Binder design against an SXP/RAL-2 family protein

The target is an SXP/RAL-2 family protein with an Ani s 5-like cation-binding domain, from the filarial worm family Onchocercidae; the sequence may cover just one domain. The site spans several helices, a loop near the N-terminus and the C-terminal tail.

Target: MEKMKFVLLGLPVLLTLRTVYADKQFIIPPFLLGAPESEVIEMKELLRKNADKPDFQMEAVVEQWVKAKGGVIKEKYDQFKANMQLMHEKATLLREAMAKNLSAEARKADEDLANIGNDRTLSAQQKKEKFEKYLANLPLAVRNELQAVFYTKF

Starting minibinder: MSKSSKKKKKKKEYKKFFKELLKFLKDNFGFDIDVDKIDDDDDDNEYLKELFEKYRDIFIVFLYGPGPVGILFFIVYKYNN

Predicted structure:
């Protein structure tokens, strides 16, 4: 029971990628710092309106909006995207390094979860459902092995 | 003495990436993070441990992440501290 809770606690965080809380302040995207409030509101509504879309469609809608604004917004967005891609590449290398000592079954599971996360044809909600189903079908020992690697404390 | 040197190297790389992520969050999203405190290389860095518990969700999203815009959506609507 406690081991199930630890696995589920780790993944509910990933599964809330699309969750919106009305009582939380909207963090201004870096590429909109200093932009008029009306443009920040436009982006907030754009993200909310497209929250159920596949990742590639959400990205396309955001980039079309950024392109239409042009100027400093477009420049800052391009830099933001490059910085995010770099961080994601580093994270991928780290995850692969951490997975090196997993059993073959746990390594396969890690790779399958990463493939779900990186599947741009899925929405945040679809990724949540696939993660939940995949984890529910894993042997308990495999789930525990993944948890021990990725929830290691400093 | 060296029996867990592989584990120690992985923990060091894990910590190094998390420090880089914290600097990224400060520089790009304006998170209230004291870079001088996180650069302390002490194994007992309580500030870094506190930040890890606070921002673990973002760290996991980068590990399994949905790409730049998906991660942006997560940060923008989930973390407003």
């Amino acid at each position: 029971m406690e081991k199930m809770k630890f696995v589920l606690l780790g993944l509910p965080v990933l599964l809330t990628l699309r969750t919106v809380y009305a009582d939380k302040q909207f963090i201004i995207p870096p590429f909109l710092l200093g932009a008029p409030e009306s443009e920040v509101i436009e982006m907030k509504e754009l993200l909310r309106k497209n929250a159920d879309k596949p990742d590639f469609q959400m990205e396309a809608v955001v980039e079309q909006w950024v392109k239409a604004k042009g100027g400093v917004i477009k420049e800052k967005y391009d830099q933001f995207k490059a910085n995010m891609q770099l961080m994601h590449e580093k994270a991928t290398l780290l995850r692969e390094a951490m997975a090196k000592n997993l059993s073959a079954e746990a390594r396969k599971a890690d790779e399958d979860l990463a493939n779900i996360g990186n599947d741009r044809t899925l929405s945040a909600q679809q990724k949540k459902e696939k993660f939940e189903k995949y984890l529910a079908n894993l042997p308990l020992a495999v789930r525990n092995e993944l948890q021990a690697v990725f929830y290691t404390k400093f | 003495m060296s029996k867990s040197s592989k584990k120690k190297k992985k923990k060091k790389e894990y910590k190094k990436f998390f420090k880089e992520l914290l600097k990224f969050l400060k520089d790009n999203f304006g998170f209230d993070i004291d870079v001088d405190k996180i650069d302390d290389d002490d194994d007992d860095n309580e500030y870094l441990k506190e930040l890890f518990e606070k921002y673990r969700d973002i760290f996991i999203v980068f590990l399994y992440g949905p790409g730049p815009v998906g991660i942006l959506f997560f940060i923008v609507y989930k973390y407003n501290n």

Every structure and binding outcome here is computed, not measured. Each mutant is compared with the baseline, the best design so far. Substitutions and positions refer to the binder, while residues written like Phe154 are the target's unless marked otherwise.

1. Problem: Does L48N+F62V+V76K+N80Q make the binder stick better? Solution: No, predicted binding is far worse. Positions 48, 62 and 76 give up packing on Phe154, Met84/Met87 and Phe26/Ile27, respectively, and position 80 loses its hydrogen bond to the Gln25 backbone. The binder shifts, plausibly because several greasy anchors go at once.

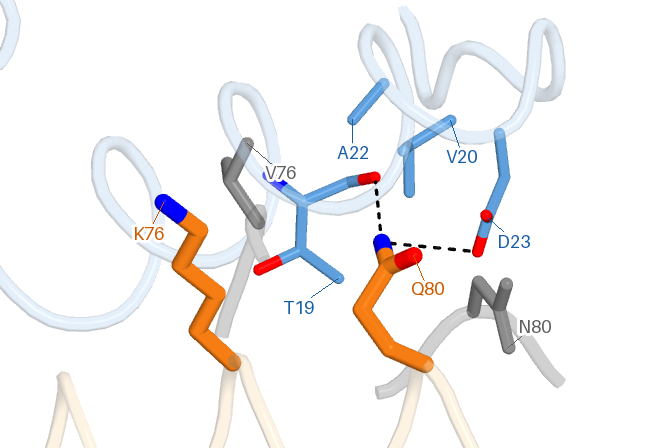
V76K+N80Q near target Thr19, Val20, Ala22 and Asp23, with the old binder laid onto the new pose, old side chains gray, new ones orange and target residues blue. These views use one predicted model apiece and draw its polar contacts as dashes; some don't hold up in repeat predictions, and the text doesn't count them.

2. Problem: Is N28R+L63I+F74G an upgrade or a downgrade? Solution: A predicted downgrade. Isoleucine keeps leucine's contacts with Ala91 and Arg95, but positions 28 and 74 now only graze Pro30 and Leu17. Glycine may also loosen helix 4.

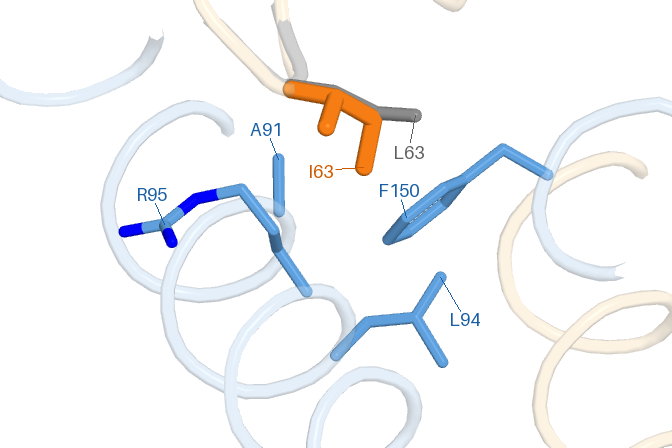
L63I beside target Ala91, Leu94, Arg95 and Phe150.

3. Problem: What is the likely effect of Y14R+F24Y+D57E+P68K? Solution: Likely no real change. Arginine still packs on Met98 and Phe154, and tyrosine keeps position 24's contacts. Lysine adds a hydrogen bond to Gln85, while position 57 leaves Val13.

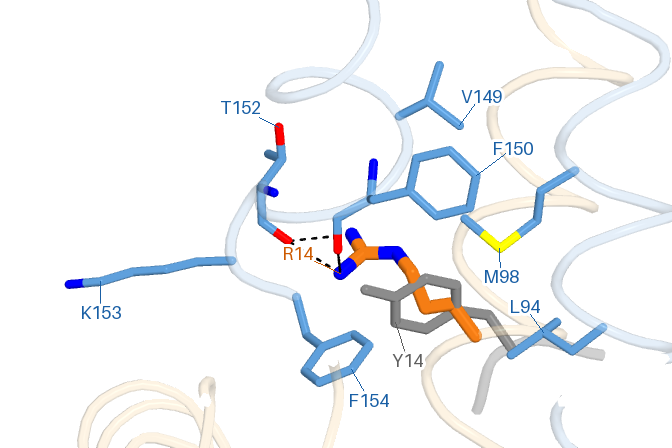
Y14R among target Met98, Phe150, Thr152 and Phe154.

4. Problem: Does F17K+D57M+Y77R improve binding? Solution: No, it is predicted to weaken it. The ring at 17 lies across Met87, Lys90, Ala91 and Leu94, whereas lysine holds only Leu94, probably a poor trade on this mostly nonpolar patch. Neither other new side chain finds a steady partner.

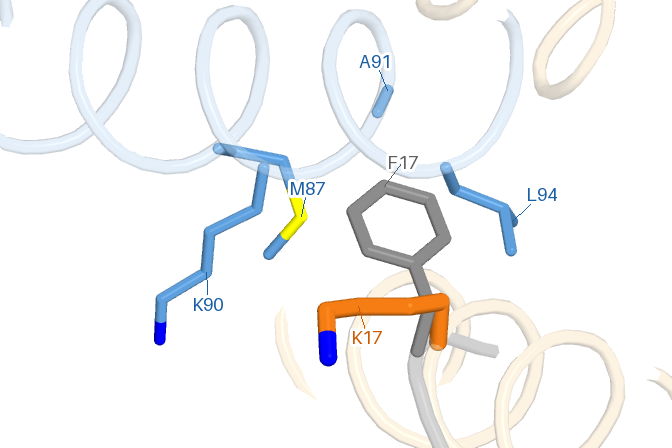
F17K near target Met87, Lys90, Ala91 and Leu94.

5. Problem: Is K10Q+Y14F+K54E+L72F a step up or down? Solution: A predicted step up, and the new baseline. Glutamine turns a glancing contact into a hydrogen bond to Asn101. Position 14 trades its hydrogen bond to the Phe150 backbone for packing on Leu94 and Val149, glutamate reaches Tyr21, and the ring at 72 adds Leu47. Fuller hydrophobic packing may help, though no substitution is tested alone.

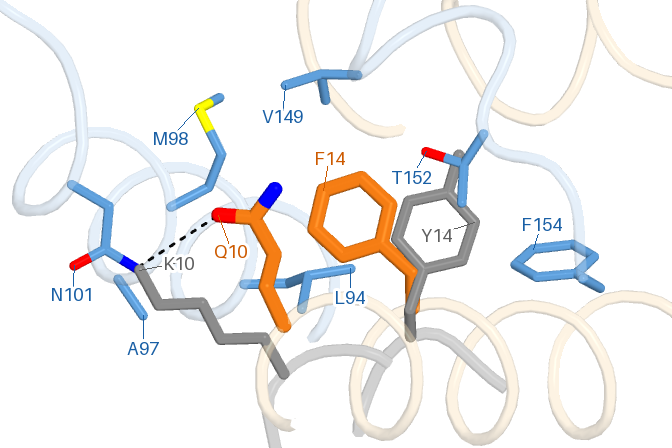
Y14F+K10Q beside target Leu94, Met98, Asn101, Val149 and Phe154.

6. Problem: What should we expect from E13L+K15R+F17W+V69Q? Solution: Likely a large loss in binding. Leucine gains packing on Leu94, arginine keeps Phe154, and tryptophan and glutamine add hydrogen bonds to the Lys90 backbone and Tyr77. Yet the binder moves, losing contacts with Val149, Phe150 and Thr152. The added bulk may prevent it from seating as before.

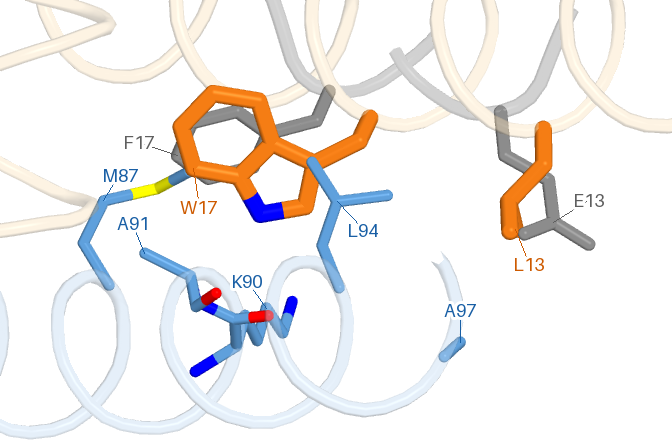
F17W+E13L near target Met87, Lys90, Ala91 and Leu94.

7. Problem: Does F29L+D32H+L48H+Y79A tighten binding? Solution: No, predicted binding is much weaker. Position 29 loses Met84 and position 32 its faint touch on Gln25, while 48 and 79 keep their partners. Contacts with Val149, Phe150 and Thr152 slip elsewhere, but the local changes hardly explain so large a drop.

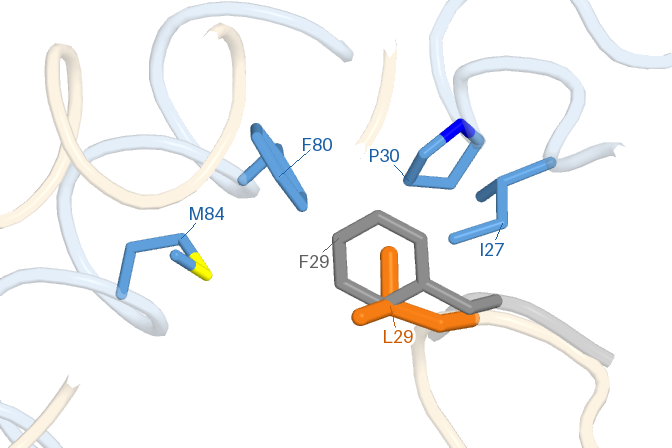
F29L near target Ile27, Pro30, Phe80 and Met84.

8. Problem: Is K11F+F29L+F52D+E53L an upgrade or a downgrade? Solution: A predicted downgrade. Position 11 swaps its hydrogen bond to the Lys153 backbone for packing, 29 again loses Met84, and 53 only brushes Lys153. Aspartate at 52 hydrogen-bonds to the Phe154 backbone but abandons Tyr151 and Thr152, suggesting that a ring suits the tail better.

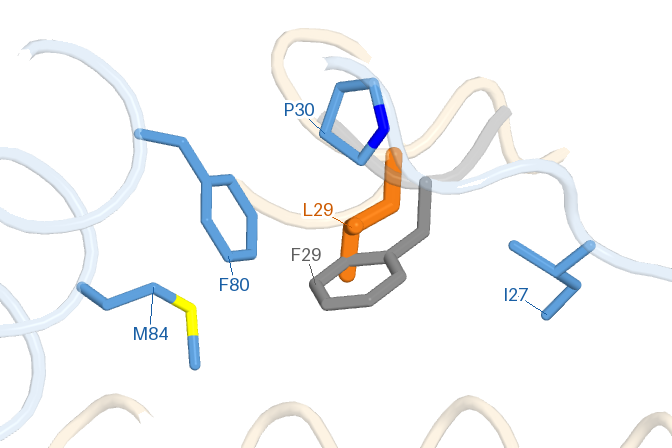
F29L beside target Ile27, Pro30, Phe80 and Met84.

9. Problem: What is the likely effect of N28Q+V76F+Y79F? Solution: Likely a gain in binding, so this mutant becomes the baseline. Valine at 76 packs only on Leu47, whereas phenylalanine also reaches Pro29 and Lys44, apparently filling spare room. The longer amide at 28 hydrogen-bonds to Asn83, and position 79 keeps Ile27.

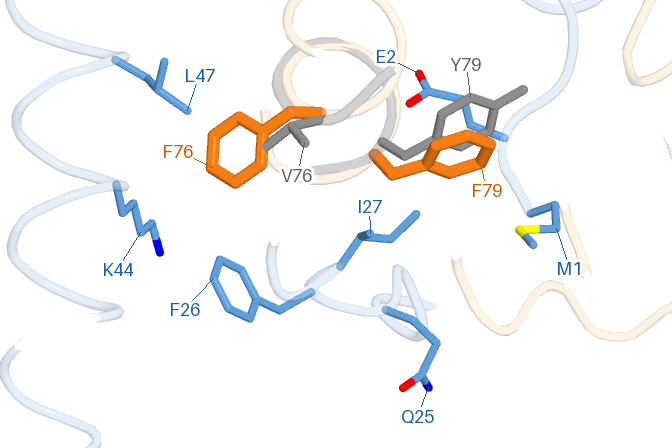
V76F+Y79F near target Gln25, Ile27, Lys44 and Leu47.

10. Problem: Does K6Q+Q10A+F24L+F76D make the binder stick better? Solution: No, predicted binding is far worse. Positions 6 and 10 retreat from Asn101, breaking the latter's hydrogen bond, and 24 loses Asn83 and Met84. Aspartate forfeits the packing on Pro29, Lys44 and Leu47; as with lysine earlier, charge seems ill suited to position 76.

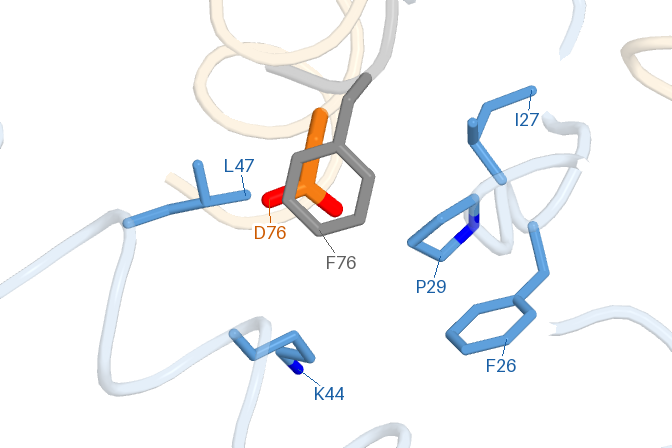
F76D near target Ile27, Pro29, Lys44 and Leu47.

11. Problem: Is E54L+F62L+P68Q+N80S a step up or down? Solution: A large predicted step down. Position 62 loses Met84, 68 loses Gln85, and serine lacks asparagine's hydrogen bond to the Ile27 backbone; 54 has no steady partner either way. The binder shifts, as it did with valine at 62, hinting that this ring helps seat it.

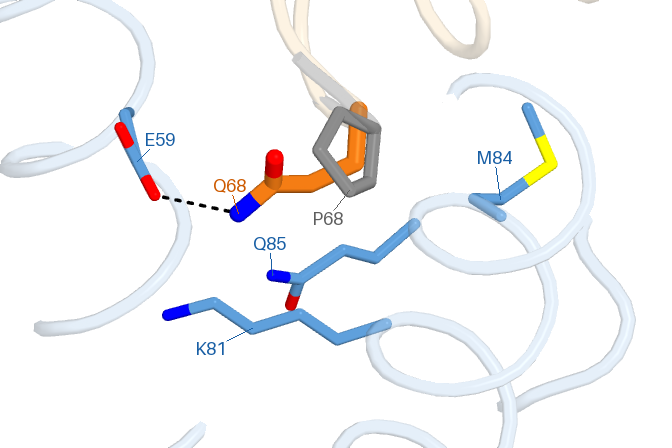
P68Q beside target Glu59, Lys81, Met84 and Gln85.

12. Problem: What should we expect from S5E+F31I+F73A+Y77L? Solution: Likely a gain in binding, and these substitutions are carried forward. Alanine keeps Leu47 but gives up Ala51, Met58 and Ala124, while leucine at 77 newly packs on Leu47. Position 31 loosens from Ile27, and 5 stays clear of the target. Less bulk may let helix 4 settle, since the binder's Phe72 now reaches Met43.

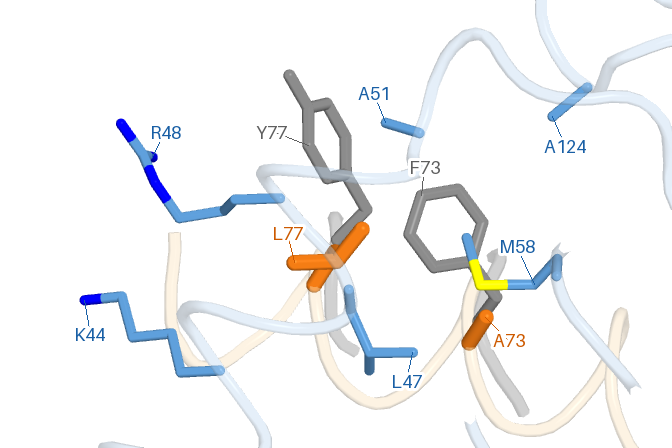
F73A+Y77L near target Leu47, Ala51, Met58 and Ala124.

13. Problem: Does I31G+D32N+G67S+N80Y improve binding? Solution: No, it is predicted to weaken it. Serine gains a hydrogen bond to Asp55, but position 32 loses its backbone hydrogen bond to Gln25. Tyrosine keeps the bond to Ile27 while losing Phe26 and the backbone bond to Lys44. Glycine may also slacken the binder's loop.

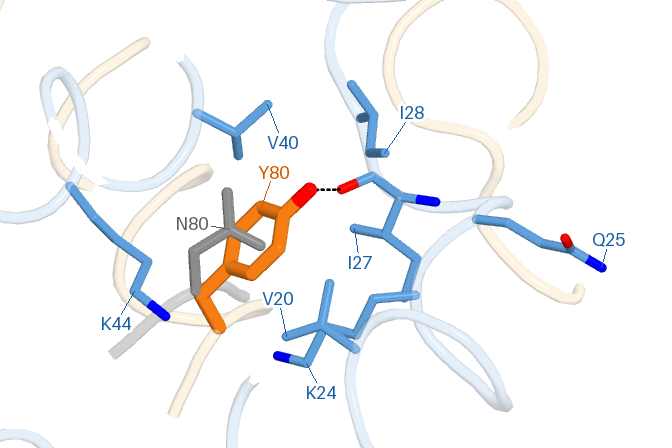
N80Y near target Gln25, Ile27, Val40 and Lys44.

14. Problem: Is E20L+F29L+D32P an upgrade or a downgrade? Solution: Neither; a predicted sideways move. Leucine at 20 packs on Met87 and Lys90, position 29 exchanges Met84 for Pro29, and proline loses the backbone hydrogen bond to Gln25. F29L thus seems tolerable, so its companions may account for the earlier losses.

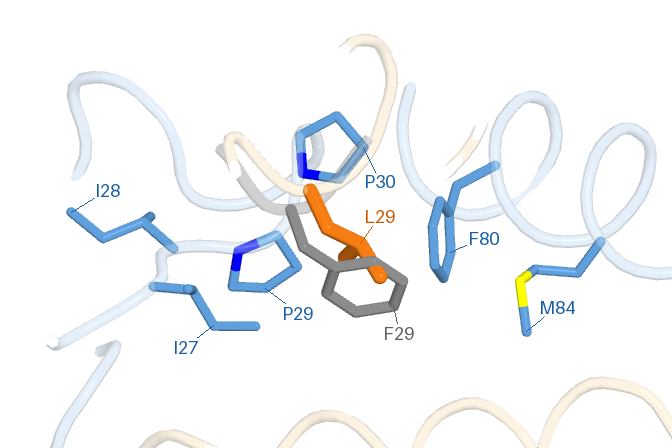
F29L beside target Ile27, Pro29, Phe80 and Met84.

15. Problem: What is the likely effect of K15E+Y64F+F72A? Solution: Likely a loss in binding. Position 15 keeps Phe154, but removing the hydroxyl at 64 breaks the hydrogen bond to Asp110. Alanine at 72 cannot reach Pro29, Phe31, Met43 or Leu47, probably leaving a cavity.

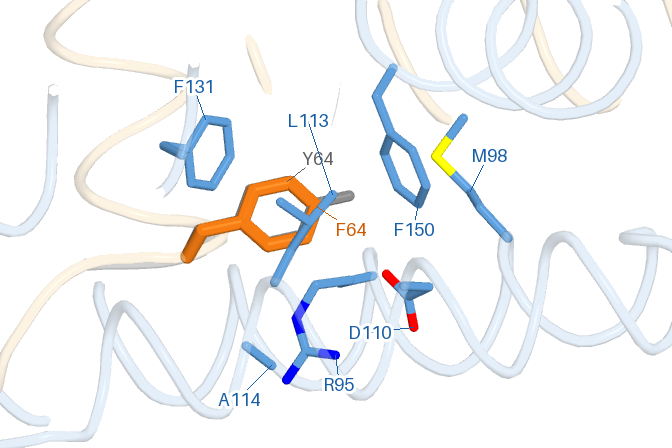
Y64F among target Arg95, Asp110, Leu113, Phe131 and Phe150.

16. Problem: Does F14L+L21F+F52I+F72L tighten binding? Solution: No, predicted binding is worse. Position 14 loses Leu94, 52 loses Thr152, and 72 loses Met43 and Leu47, suggesting that these aliphatic side chains fall short of the rings' reach. At 21, the larger phenylalanine only grazes Met87, on which leucine packs.

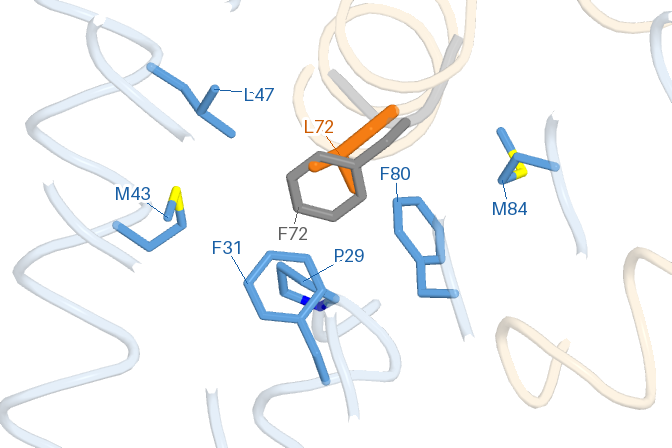
F72L among target Pro29, Phe31, Met43, Leu47 and Phe80.

17. Problem: Is F14Y+L21F+F72I a step up or down? Solution: A large predicted step down. Tyrosine regains the hydrogen bond to the Phe150 backbone but loses Val149. Position 21 again loosens from Met87, and isoleucine, like leucine, misses Met43 and Leu47. The extra hydrogen bond apparently cannot offset the poorer fit.

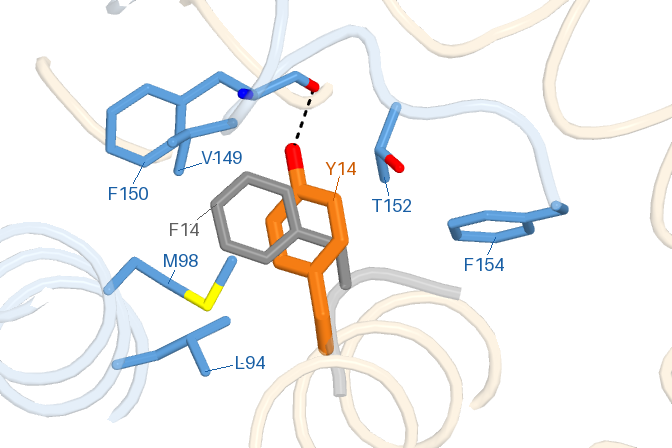
F14Y among target Leu94, Met98, Val149, Phe150 and Phe154.

The best design is mutant 12, which also carries the substitutions of mutants 5 and 9. It is predicted to bind far better than the start, with a confidently modelled interface.

Final sequence: MSKSEKKKKQKKEFKKFFKELLKFLKDQFGIDIDVDKIDDDDDDNEYLKELFEEYRDIFIVFLYGPGPVGIFAFIFLKFNN

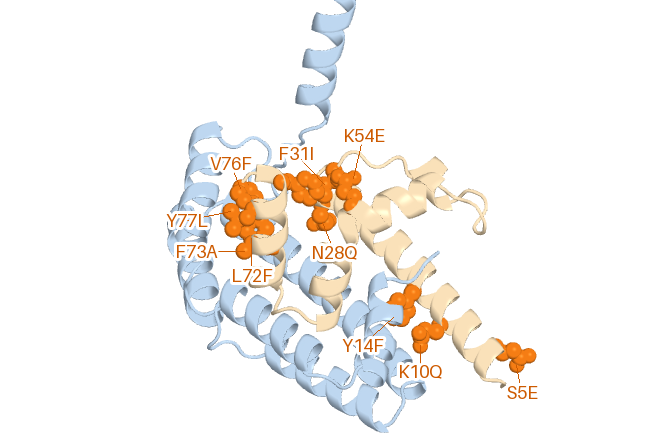
The final complex, with the target pale blue, the binder pale orange and side chains that differ from the start as orange spheres.

Because substitutions came in groups, each position's preference is an inference. The predictions favor a broad hydrophobic face: phenylalanine at 72 and 76 against Pro29, Met43 and Leu47, at 17, 24 and 62 along the helix bearing Met84 and Met87, and at 14 and 52 against Phe154. Leucine suits 21, and the smaller alanine and leucine suit 73 and 77 beside Leu47.

They also favor a few well-placed polar groups: tyrosine at 64 for Asp110, glutamine at 10 for Asn101, and asparagine at 80 for the Ile27 backbone. Position 29 appears to accept leucine. They argue against charge at 17, 52 or 76, smaller side chains at 62 or 72, extra bulk at 17 or 21, and hydrogen bonds bought at the expense of packing.